Client: An arginine stands out among the loops that form this site on endoribonuclease L-PSP from Actinomycetes. What suits a nanobody placed there?

The target sequence is: MPRRIISTPDAPEYTGYSQAVKVGNTVYVAGTVGVDLATGELAGPTVQEQTRQSLRNCQTILRAGGAELSDAVMVHTLLMRPEDADGVIEVFEEFFPDVRPPRCVSKLGVDRPGILVSIAMVAVTE

The starting nanobody is: QVQLVETGGGLVQPGGSLRLSCTASGFRSRPFQTTWYRQAPGKQRELVAVISGTGETINYTDSVRGRFTISRDNTKNMVYLQMNSLKPEDTAVYYCNVLLDDSWGQGTQVTVSS

The two are predicted to dock like this:
């Protein structure tokens, strides 16, 4: 199946990788940080603020690929500080109240000032 | 295609000054947090300075605080690093990068020698 690059100006853009790639009915979303596009800043200093904004950015990217957050079948959380894990869980319970996708947590291996969390995911439609 | 290009490097004597530029192109959204890194021969790439998208939040690594100034002009999509009181240990290739971007440009060489 040919791959389609998903690109939207309404989510963070990168020089080194795509926001997402679609193959058939599957969308692969790259690690996405919690930058608020209205301000150009991280959404806030807490992991909850950044996770919430990261998930909103993921939803924007997914919609550009014809999917929704509710289509997520795998979520990978890259976390800077282990003590922030409960804060991520708090936000995930807010965004996935019914059917919760499989997920794992890894340490964020790259230190960028102020960034606490990056979220990648795979979504499958129909 | 989004790109970041570093310019402004050169050869300078200890105590001298240089101004580096990071030019962004192809971005359709507002500017994001931008970071200057440097890499000396045989060393790991290290953080130098960071500036938020609006320019309101700035931080420096301890070894350059008080000597280097990061700034931005969002009307030109430019980020600058003004380097004053340069020392031989500042010799490196300097790179700019945004957020968690894992692609690096060619960088710009800064050489401080007596």
């Amino acid at each position: 199946m040919p791959r389609r690059i998903i690109s939207t100006p309404d989510a963070p853009e990168y020089t080194g990788y795509s926001q997402a790639v679609k193959v058939g009915n599957t969308v692969y979303v790259a690690g996405t940080v919690g930058v608020d596009l209205a301000t150009g800043e991280l959404a806030g200093p807490t992991v909850q603020e950044q996770t919430r904004q990261s998930l909103r950015n993921c939803q924007t990217i997914l919609r550009a690929g014809g999917a929704e957050l509710s289509d997520a079948v795998m979520v990978h959380t890259l976390l800077m500080r282990p003590e922030d894990a409960d804060g991520v869980i708090e936000v995930f319970e807010e965004f996935f109240p019914d059917v919760r996708p499989p997920r794992c947590v890894s340490k964020l291996g790259v230190d960028r000032p102020g960034i606490l969390v990056s979220i990648a995911m795979v979504a499958v439609t129909e | 295609q989004v790109q970041l290009v570093e310019t402004g490097g050169g050869l300078v004597q200890p105590g001298g000054s240089l101004r580096l530029s990071c030019t962004a192109s192809g971005f359709r959204s507002r500017p994001f947090q931008t970071t200057w890194y440097r890499q000396a021969p045989g060393k790991q790439r290290e953080l130098v300075a960071v500036i938020s998208g609006t320019g309101e939040t700035i931080n420096y690594t301890d070894s350059v605080r008080g000597r280097f100034t990061i700034s931005r002009d969002n009307t030109k999509n430019m980020v600058y690093l003004q380097m004053n009181s340069l020392k031989p240990e500042d010799t490196a290739v300097y790179y700019c990068n945004v957020l968690l971007d894992d692609s690096w440009g060619q960088g710009t060489q800064v050489t401080v020698s007596s």

Consultant: That is target Arg112, which hydrogen-bonds to the binder's CDR3 backbone. All structures and binding effects here are inferred by computation, not measured. Numbering is sequential along each chain, not an antibody scheme, and each candidate is compared with the baseline, the best design so far.

Client: Take Thr54Pro + Leu100Gln. In CDR2, Thr54 hydrogen-bonds to target Glu41; in CDR3, Leu100 rests against target Val33, Val110, Arg112 and Ile115.

Consultant: The pair gives a predicted gain and becomes the baseline. Gln100 lies against target Pro12 and Tyr14 and hydrogen-bonds to the Glu13 backbone, while its own backbone bonds to Arg112. Pro54 only grazes target Thr39. Binder Leu99 and Asp102 gain contacts; Gln33, Leu47 and Ser52 lose some. Glutamine's polar tip may help, but neither substitution is isolated.

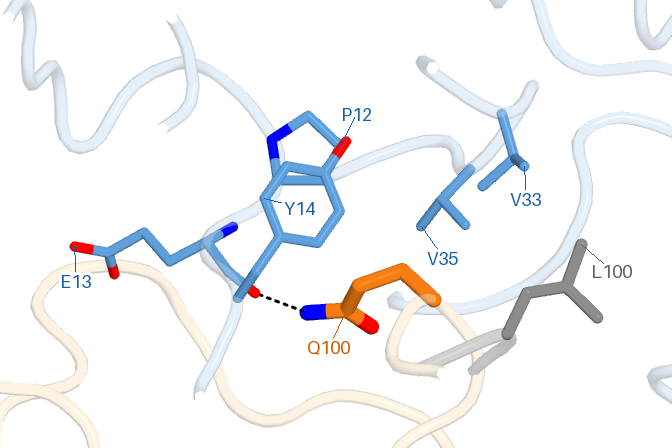
Leu100Gln, with the old binder overlaid on the new pose, shows the old side chain gray, the new orange, and target residues including Pro12, Glu13 and Tyr14 blue. Throughout, dashed lines are the polar contacts of just the one model drawn; the description keeps to bonds found in a majority of the models.

Client: What about Arg30Asn in CDR1? The arginine touches target Leu37 and Ala38, hydrogen-bonding to the latter's backbone.

Consultant: It scores above the baseline and is kept. Asn30 bonds to the target's Leu37 backbone, so a short amide probably suits this loop edge.

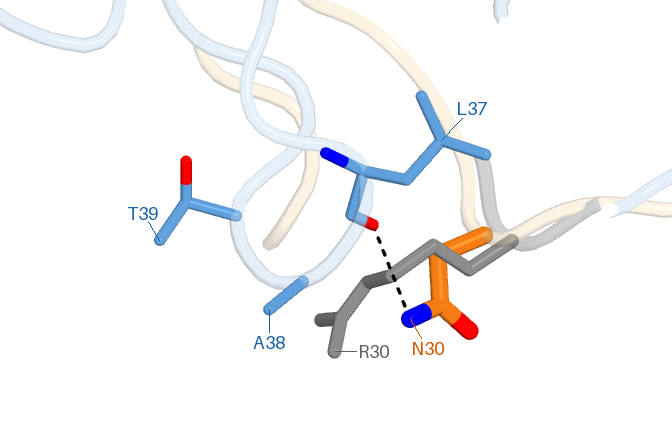
Arg30Asn is shown beside target Leu37, Ala38 and Thr39.

Client: And Asp101Asn in CDR3? The aspartate contacts target Tyr14 and hydrogen-bonds to Thr15's side chain and backbone.

Consultant: The modelled interface improves, and Asn101 carries forward. It keeps the Thr15 bonds without the Tyr14 contact, suggesting that this spot needs hydrogen bonding but no charge.

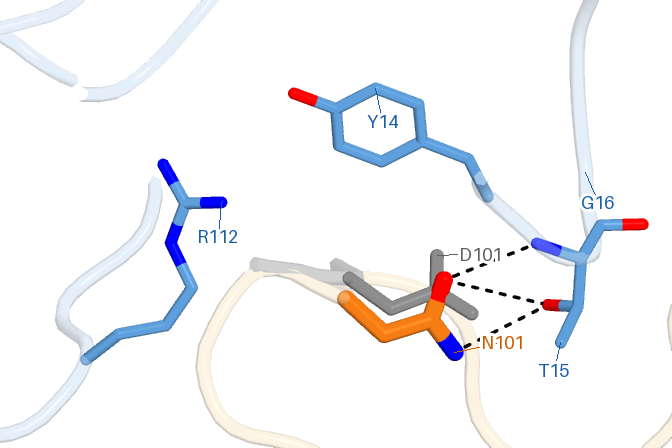
Asp101Asn appears with target Tyr14, Thr15, Gly16 and Arg112.

Client: How does the reversal Pro54Thr fare? The proline just brushes target Thr39.

Consultant: It brings a large predicted loss, with no reliable placement of the binder, so Pro54 stays. That faint contact cannot explain it; proline may steady CDR2 in this particular sequence.

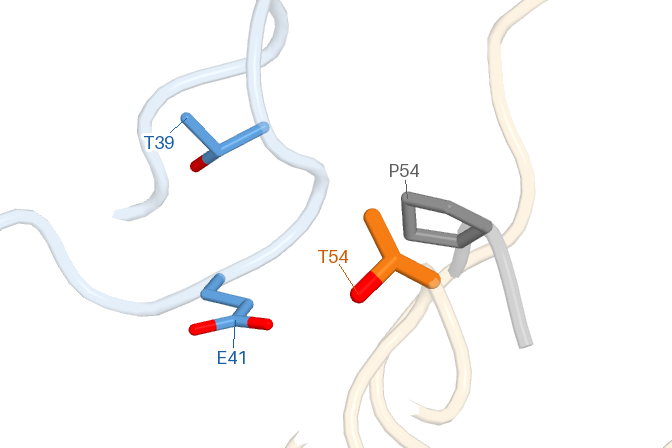
Pro54Thr is drawn near target Thr39 and Glu41.

Client: Nearby, Ser52 scarcely reaches target Glu41. What does Ser52Lys do?

Consultant: It scores far below the baseline, and the binding position becomes uncertain. Despite the opposite charge nearby, lysine may be too long here.

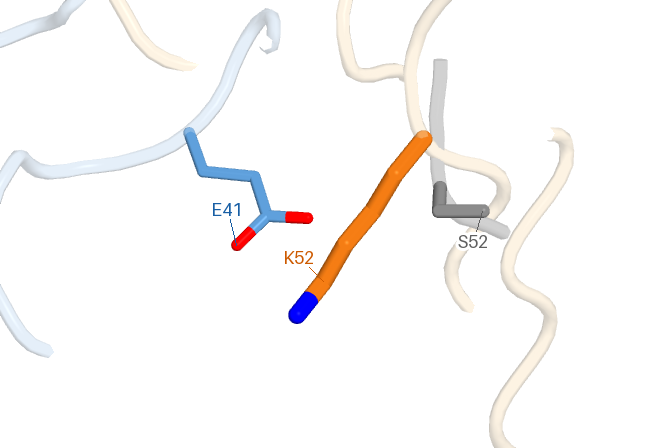
Ser52Lys is shown with target Glu41.

Client: In CDR1, Ser29 now sits against target Leu37. What about Ser29Ile?

Consultant: It is predicted to destabilize the complex greatly. No dependable arrangement emerges, perhaps because the branched side chain crowds the loop.

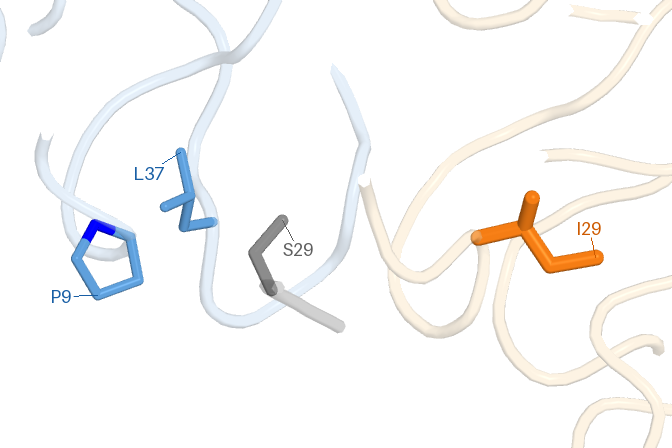
Ser29Ile is overlaid on the earlier pose near target Pro9 and Leu37.

Client: Consider Phe32Met + Pro54Thr. In CDR1, Phe32 covers target Val35, Leu37 and Gly40, while Pro54 still skims Thr39.

Consultant: This is computed to be favorable, and both enter the baseline. Met32 covers the same residues, Thr54 makes no lasting contact, and binder Asp102 gains a salt bridge to target Arg112. Since Pro54Thr alone is strongly unfavorable, Met32 makes the difference, possibly by fitting the patch more flexibly than a ring.

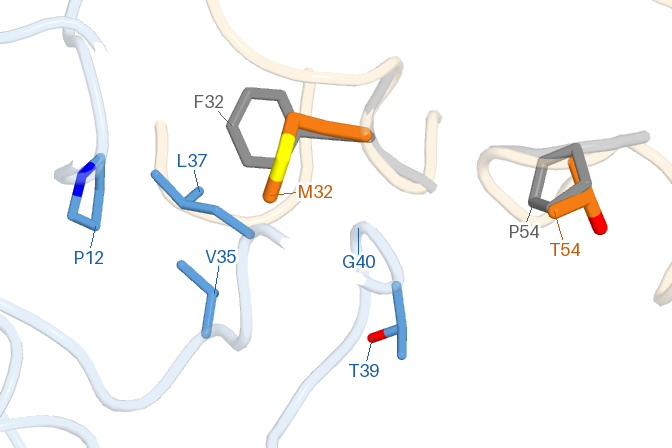
Phe32Met + Pro54Thr appears with target Val35, Leu37, Thr39 and Gly40.

Client: And Ser29Met + Asn101Ser? Ser29 adjoins target Leu37, and Asn101 hydrogen-bonds to Thr15.

Consultant: The modelled interface deteriorates sharply, leaving no trustworthy pose. Added bulk at 29 or shorter reach at 101 could be responsible.

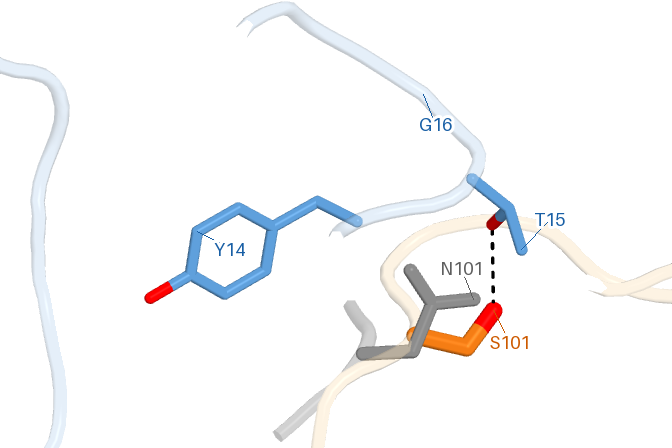
Asn101Ser is drawn beside target Tyr14, Thr15 and Gly16.

Client: In CDR3, Leu99 nestles among target Val35, Glu41, Leu42 and Ile115. What happens with Leu99Val?

Consultant: It scores about level, so the baseline keeps leucine. Val99 retains only Val35, and binder Asp102 loses its hydrogen bond to target Tyr17 and its Arg112 salt bridge. The contacts do not explain why this costs so little.

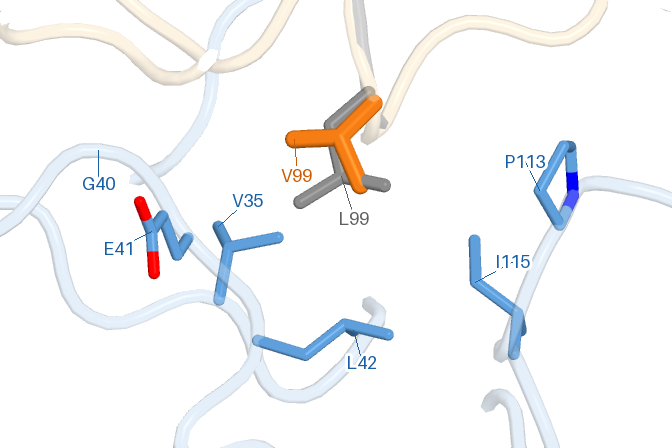
Leu99Val is shown among target Val35, Glu41, Leu42 and Ile115.

Client: What of Asn30Arg + Pro31Leu? Asn30 now bonds to the target backbone at Leu37 and Ala38; Pro31 grazes Thr39 and Gly40.

Consultant: The predicted loss is large, and the binder has no settled position. Earlier designs accommodate Arg30, so losing proline's rigidity may matter, though this candidate cannot separate the two.

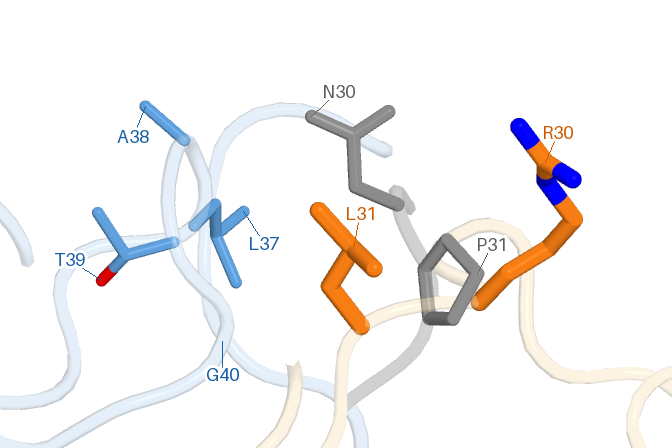
Asn30Arg + Pro31Leu appears along target Leu37 to Gly40.

Client: Gln33 in CDR1 shares a backbone-to-backbone hydrogen bond with target Gly40. How about Gln33Asn?

Consultant: It is computed to be highly unfavorable, without a credible docking. Asparagine has the same backbone, so that bond offers no explanation.

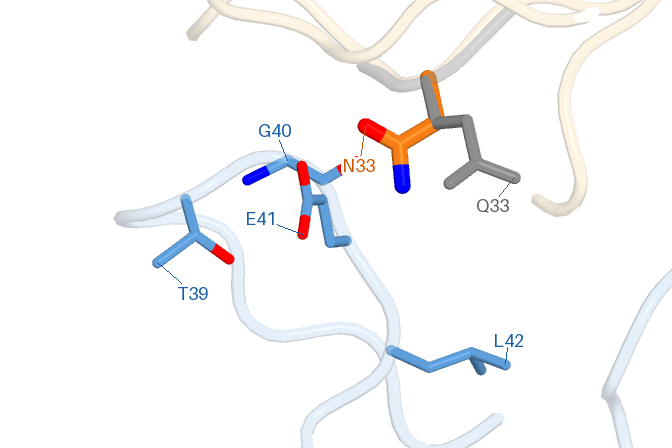
Gln33Asn is overlaid on the earlier pose beside target Thr39 to Leu42.

Client: Back at Leu99, against target Val35, Glu41, Leu42 and Ile115, what does Leu99Glu give?

Consultant: It scores far below the baseline and cannot be placed reliably. A carboxylate probably sits poorly among nonpolar groups and beside Glu41.

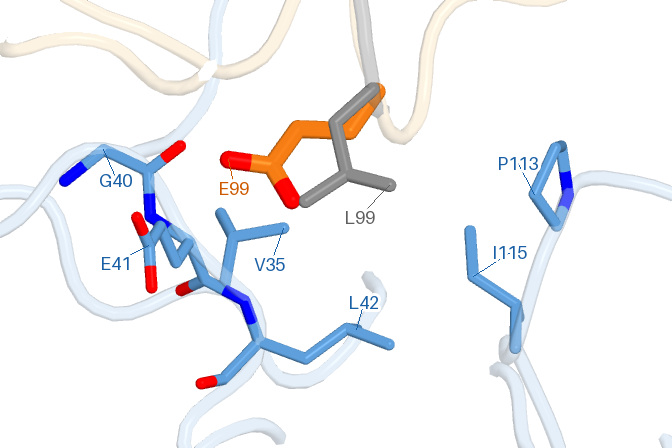
Leu99Glu is superimposed on the earlier pose among target Val35, Glu41, Leu42 and Ile115.

Client: And Leu99Lys, replacing the same leucine contacts with the opposite charge?

Consultant: That too is predicted to destabilize the complex severely, leaving its geometry unresolved. With valine tolerated and both charges disfavored, the patch appears to need a hydrophobic partner.

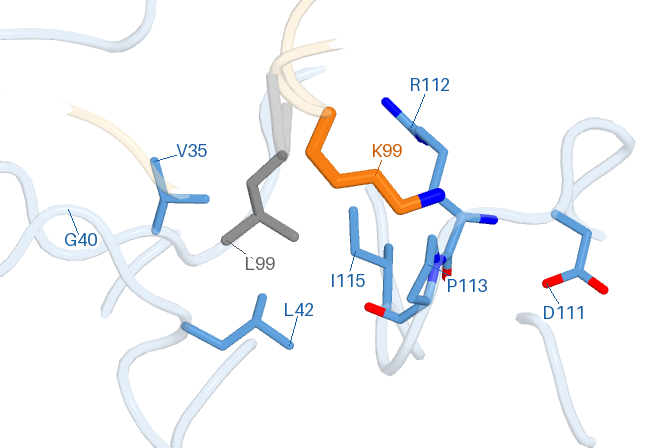
Leu99Lys is overlaid on the earlier pose near target Val35, Leu42, Arg112 and Ile115.

Client: What about Gly26Lys + Ser103Asn? Gly26 in CDR1 lightly touches target Glu13, and Ser103 in CDR3 brushes Thr15 and Gly16.

Consultant: Together they bring a large predicted loss and no convincing pose. Both add bulk at the rim, where room may be limited, but either could be the cause.

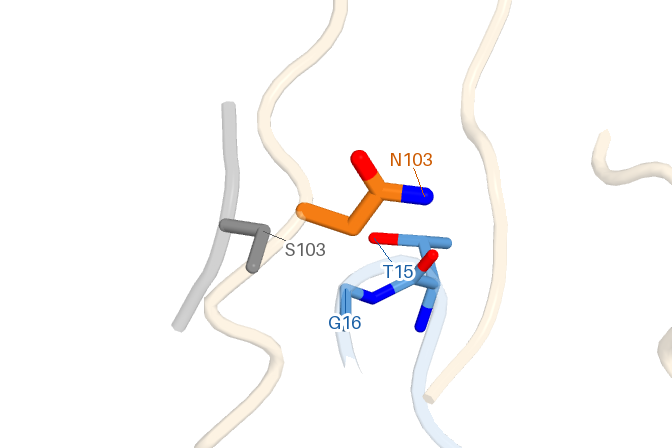
Ser103Asn is laid over the earlier pose beside target Thr15 and Gly16.

Client: Phe27 in CDR1 leans on target Glu13. How does Phe27Ile do?

Consultant: The modelled interface deteriorates greatly, and the binder's orientation is unclear. The flat ring may support CDR1 in a way isoleucine cannot.

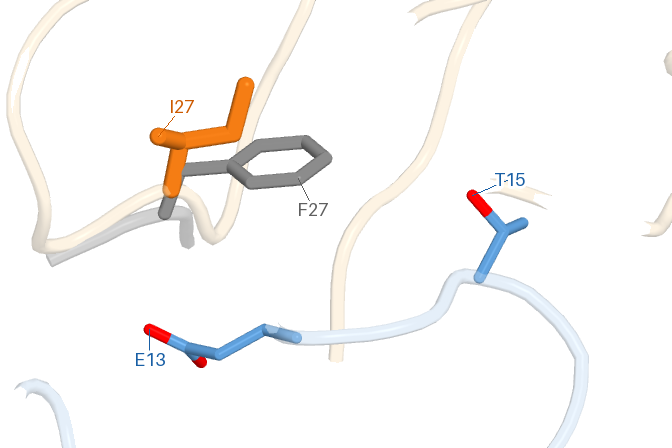
Phe27Ile is shown with target Glu13 and Thr15.

Client: Then Phe27Gln + Asp102Gln? Phe27 has that Glu13 contact; Asp102 hydrogen-bonds to target Tyr17, touches Val110 and forms the Arg112 salt bridge.

Consultant: The candidate scores far below the baseline. The binder adopts a different pose, with Gln27 making no steady contact and Gln102 against target Pro113. Losing the ring, the charge or both may dislodge it.

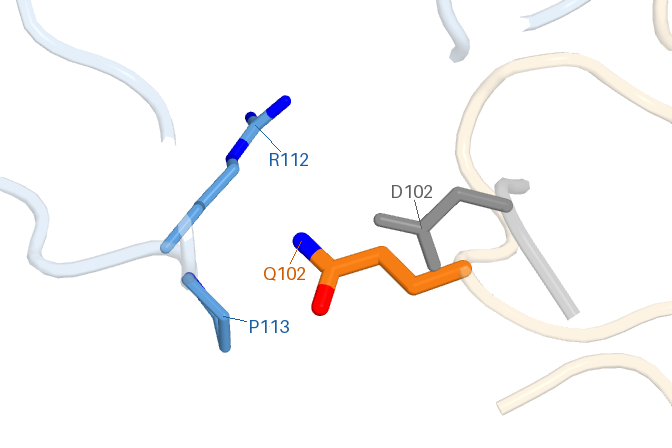
Asp102Gln appears near target Arg112 and Pro113, with the old binder overlaid on the new pose.

Client: And Asn30Asp, where asparagine bonds to the target backbone at Leu37 and Ala38?

Consultant: It is computed to be strongly unfavorable, with no well-defined complex. Aspartate's side chain cannot donate hydrogen bonds as asparagine and arginine can, so backbone carbonyls may repel it.

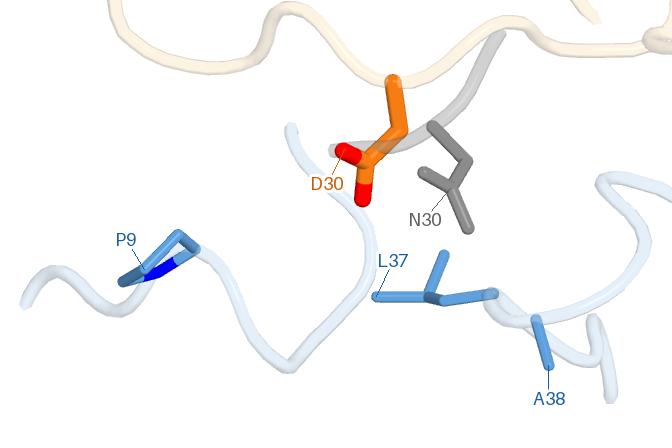
Asn30Asp is superimposed on the earlier pose near target Pro9, Leu37 and Ala38.

Client: What about Ser29Leu, at the serine touching target Leu37?

Consultant: A large predicted loss follows, with no secure placement. Alongside isoleucine and the methionine-containing pair, this suggests that position 29 has little room.

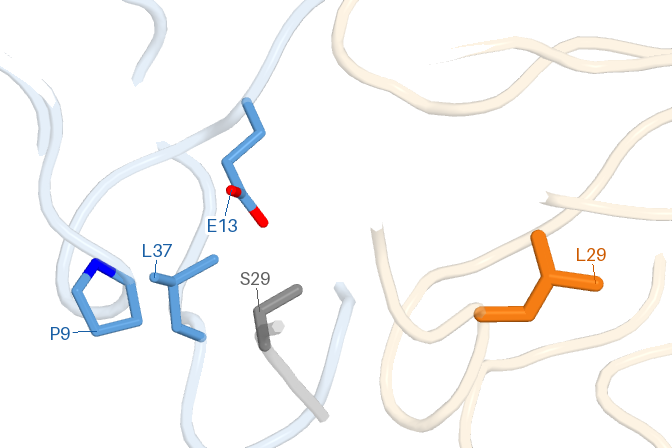
Ser29Leu is overlaid on the earlier pose beside target Pro9, Glu13 and Leu37.

Client: Which design comes out best overall?

Consultant: The one carrying Arg30Asn + Phe32Met + Leu100Gln + Asp101Asn, with position 54 back to threonine. It scores far above the start, and its interface is confidently predicted.

Its sequence is: QVQLVETGGGLVQPGGSLRLSCTASGFRSNPMQTTWYRQAPGKQRELVAVISGTGETINYTDSVRGRFTISRDNTKNMVYLQMNSLKPEDTAVYYCNVLQNDSWGQGTQVTVSS

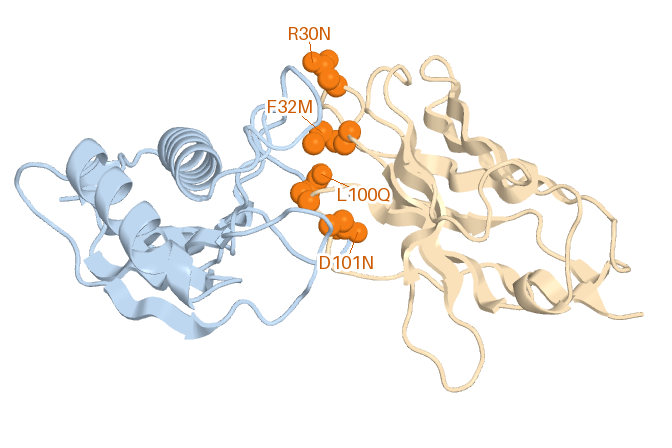
The whole final complex shows the target pale blue, the binder pale orange, and side chains differing from the start as orange spheres.

Client: So what does this target want from a binder?

Consultant: The predictions favor an interface carried by CDR1 and CDR3. Neutral amides suit the target's exposed backbone: binder Asn30 at Leu37 and Ala38, Asn101 at Thr15, and probably Gln100 at Glu13. Around target Val35, they favor nonpolar side chains, with methionine at binder position 32 and leucine or valine at 99. The best model also pairs binder Asp102 with target Arg112 and binder Arg28 with target Glu13, although neither charge is tested alone.

They favor keeping the binder's aromatic Phe27, small Ser29 and Gln33, and avoiding charge at 99, aspartate at 30 and lysine at 52. Enlarging Gly26, Pro31 or Ser103 also looks risky, though that evidence comes only from paired substitutions.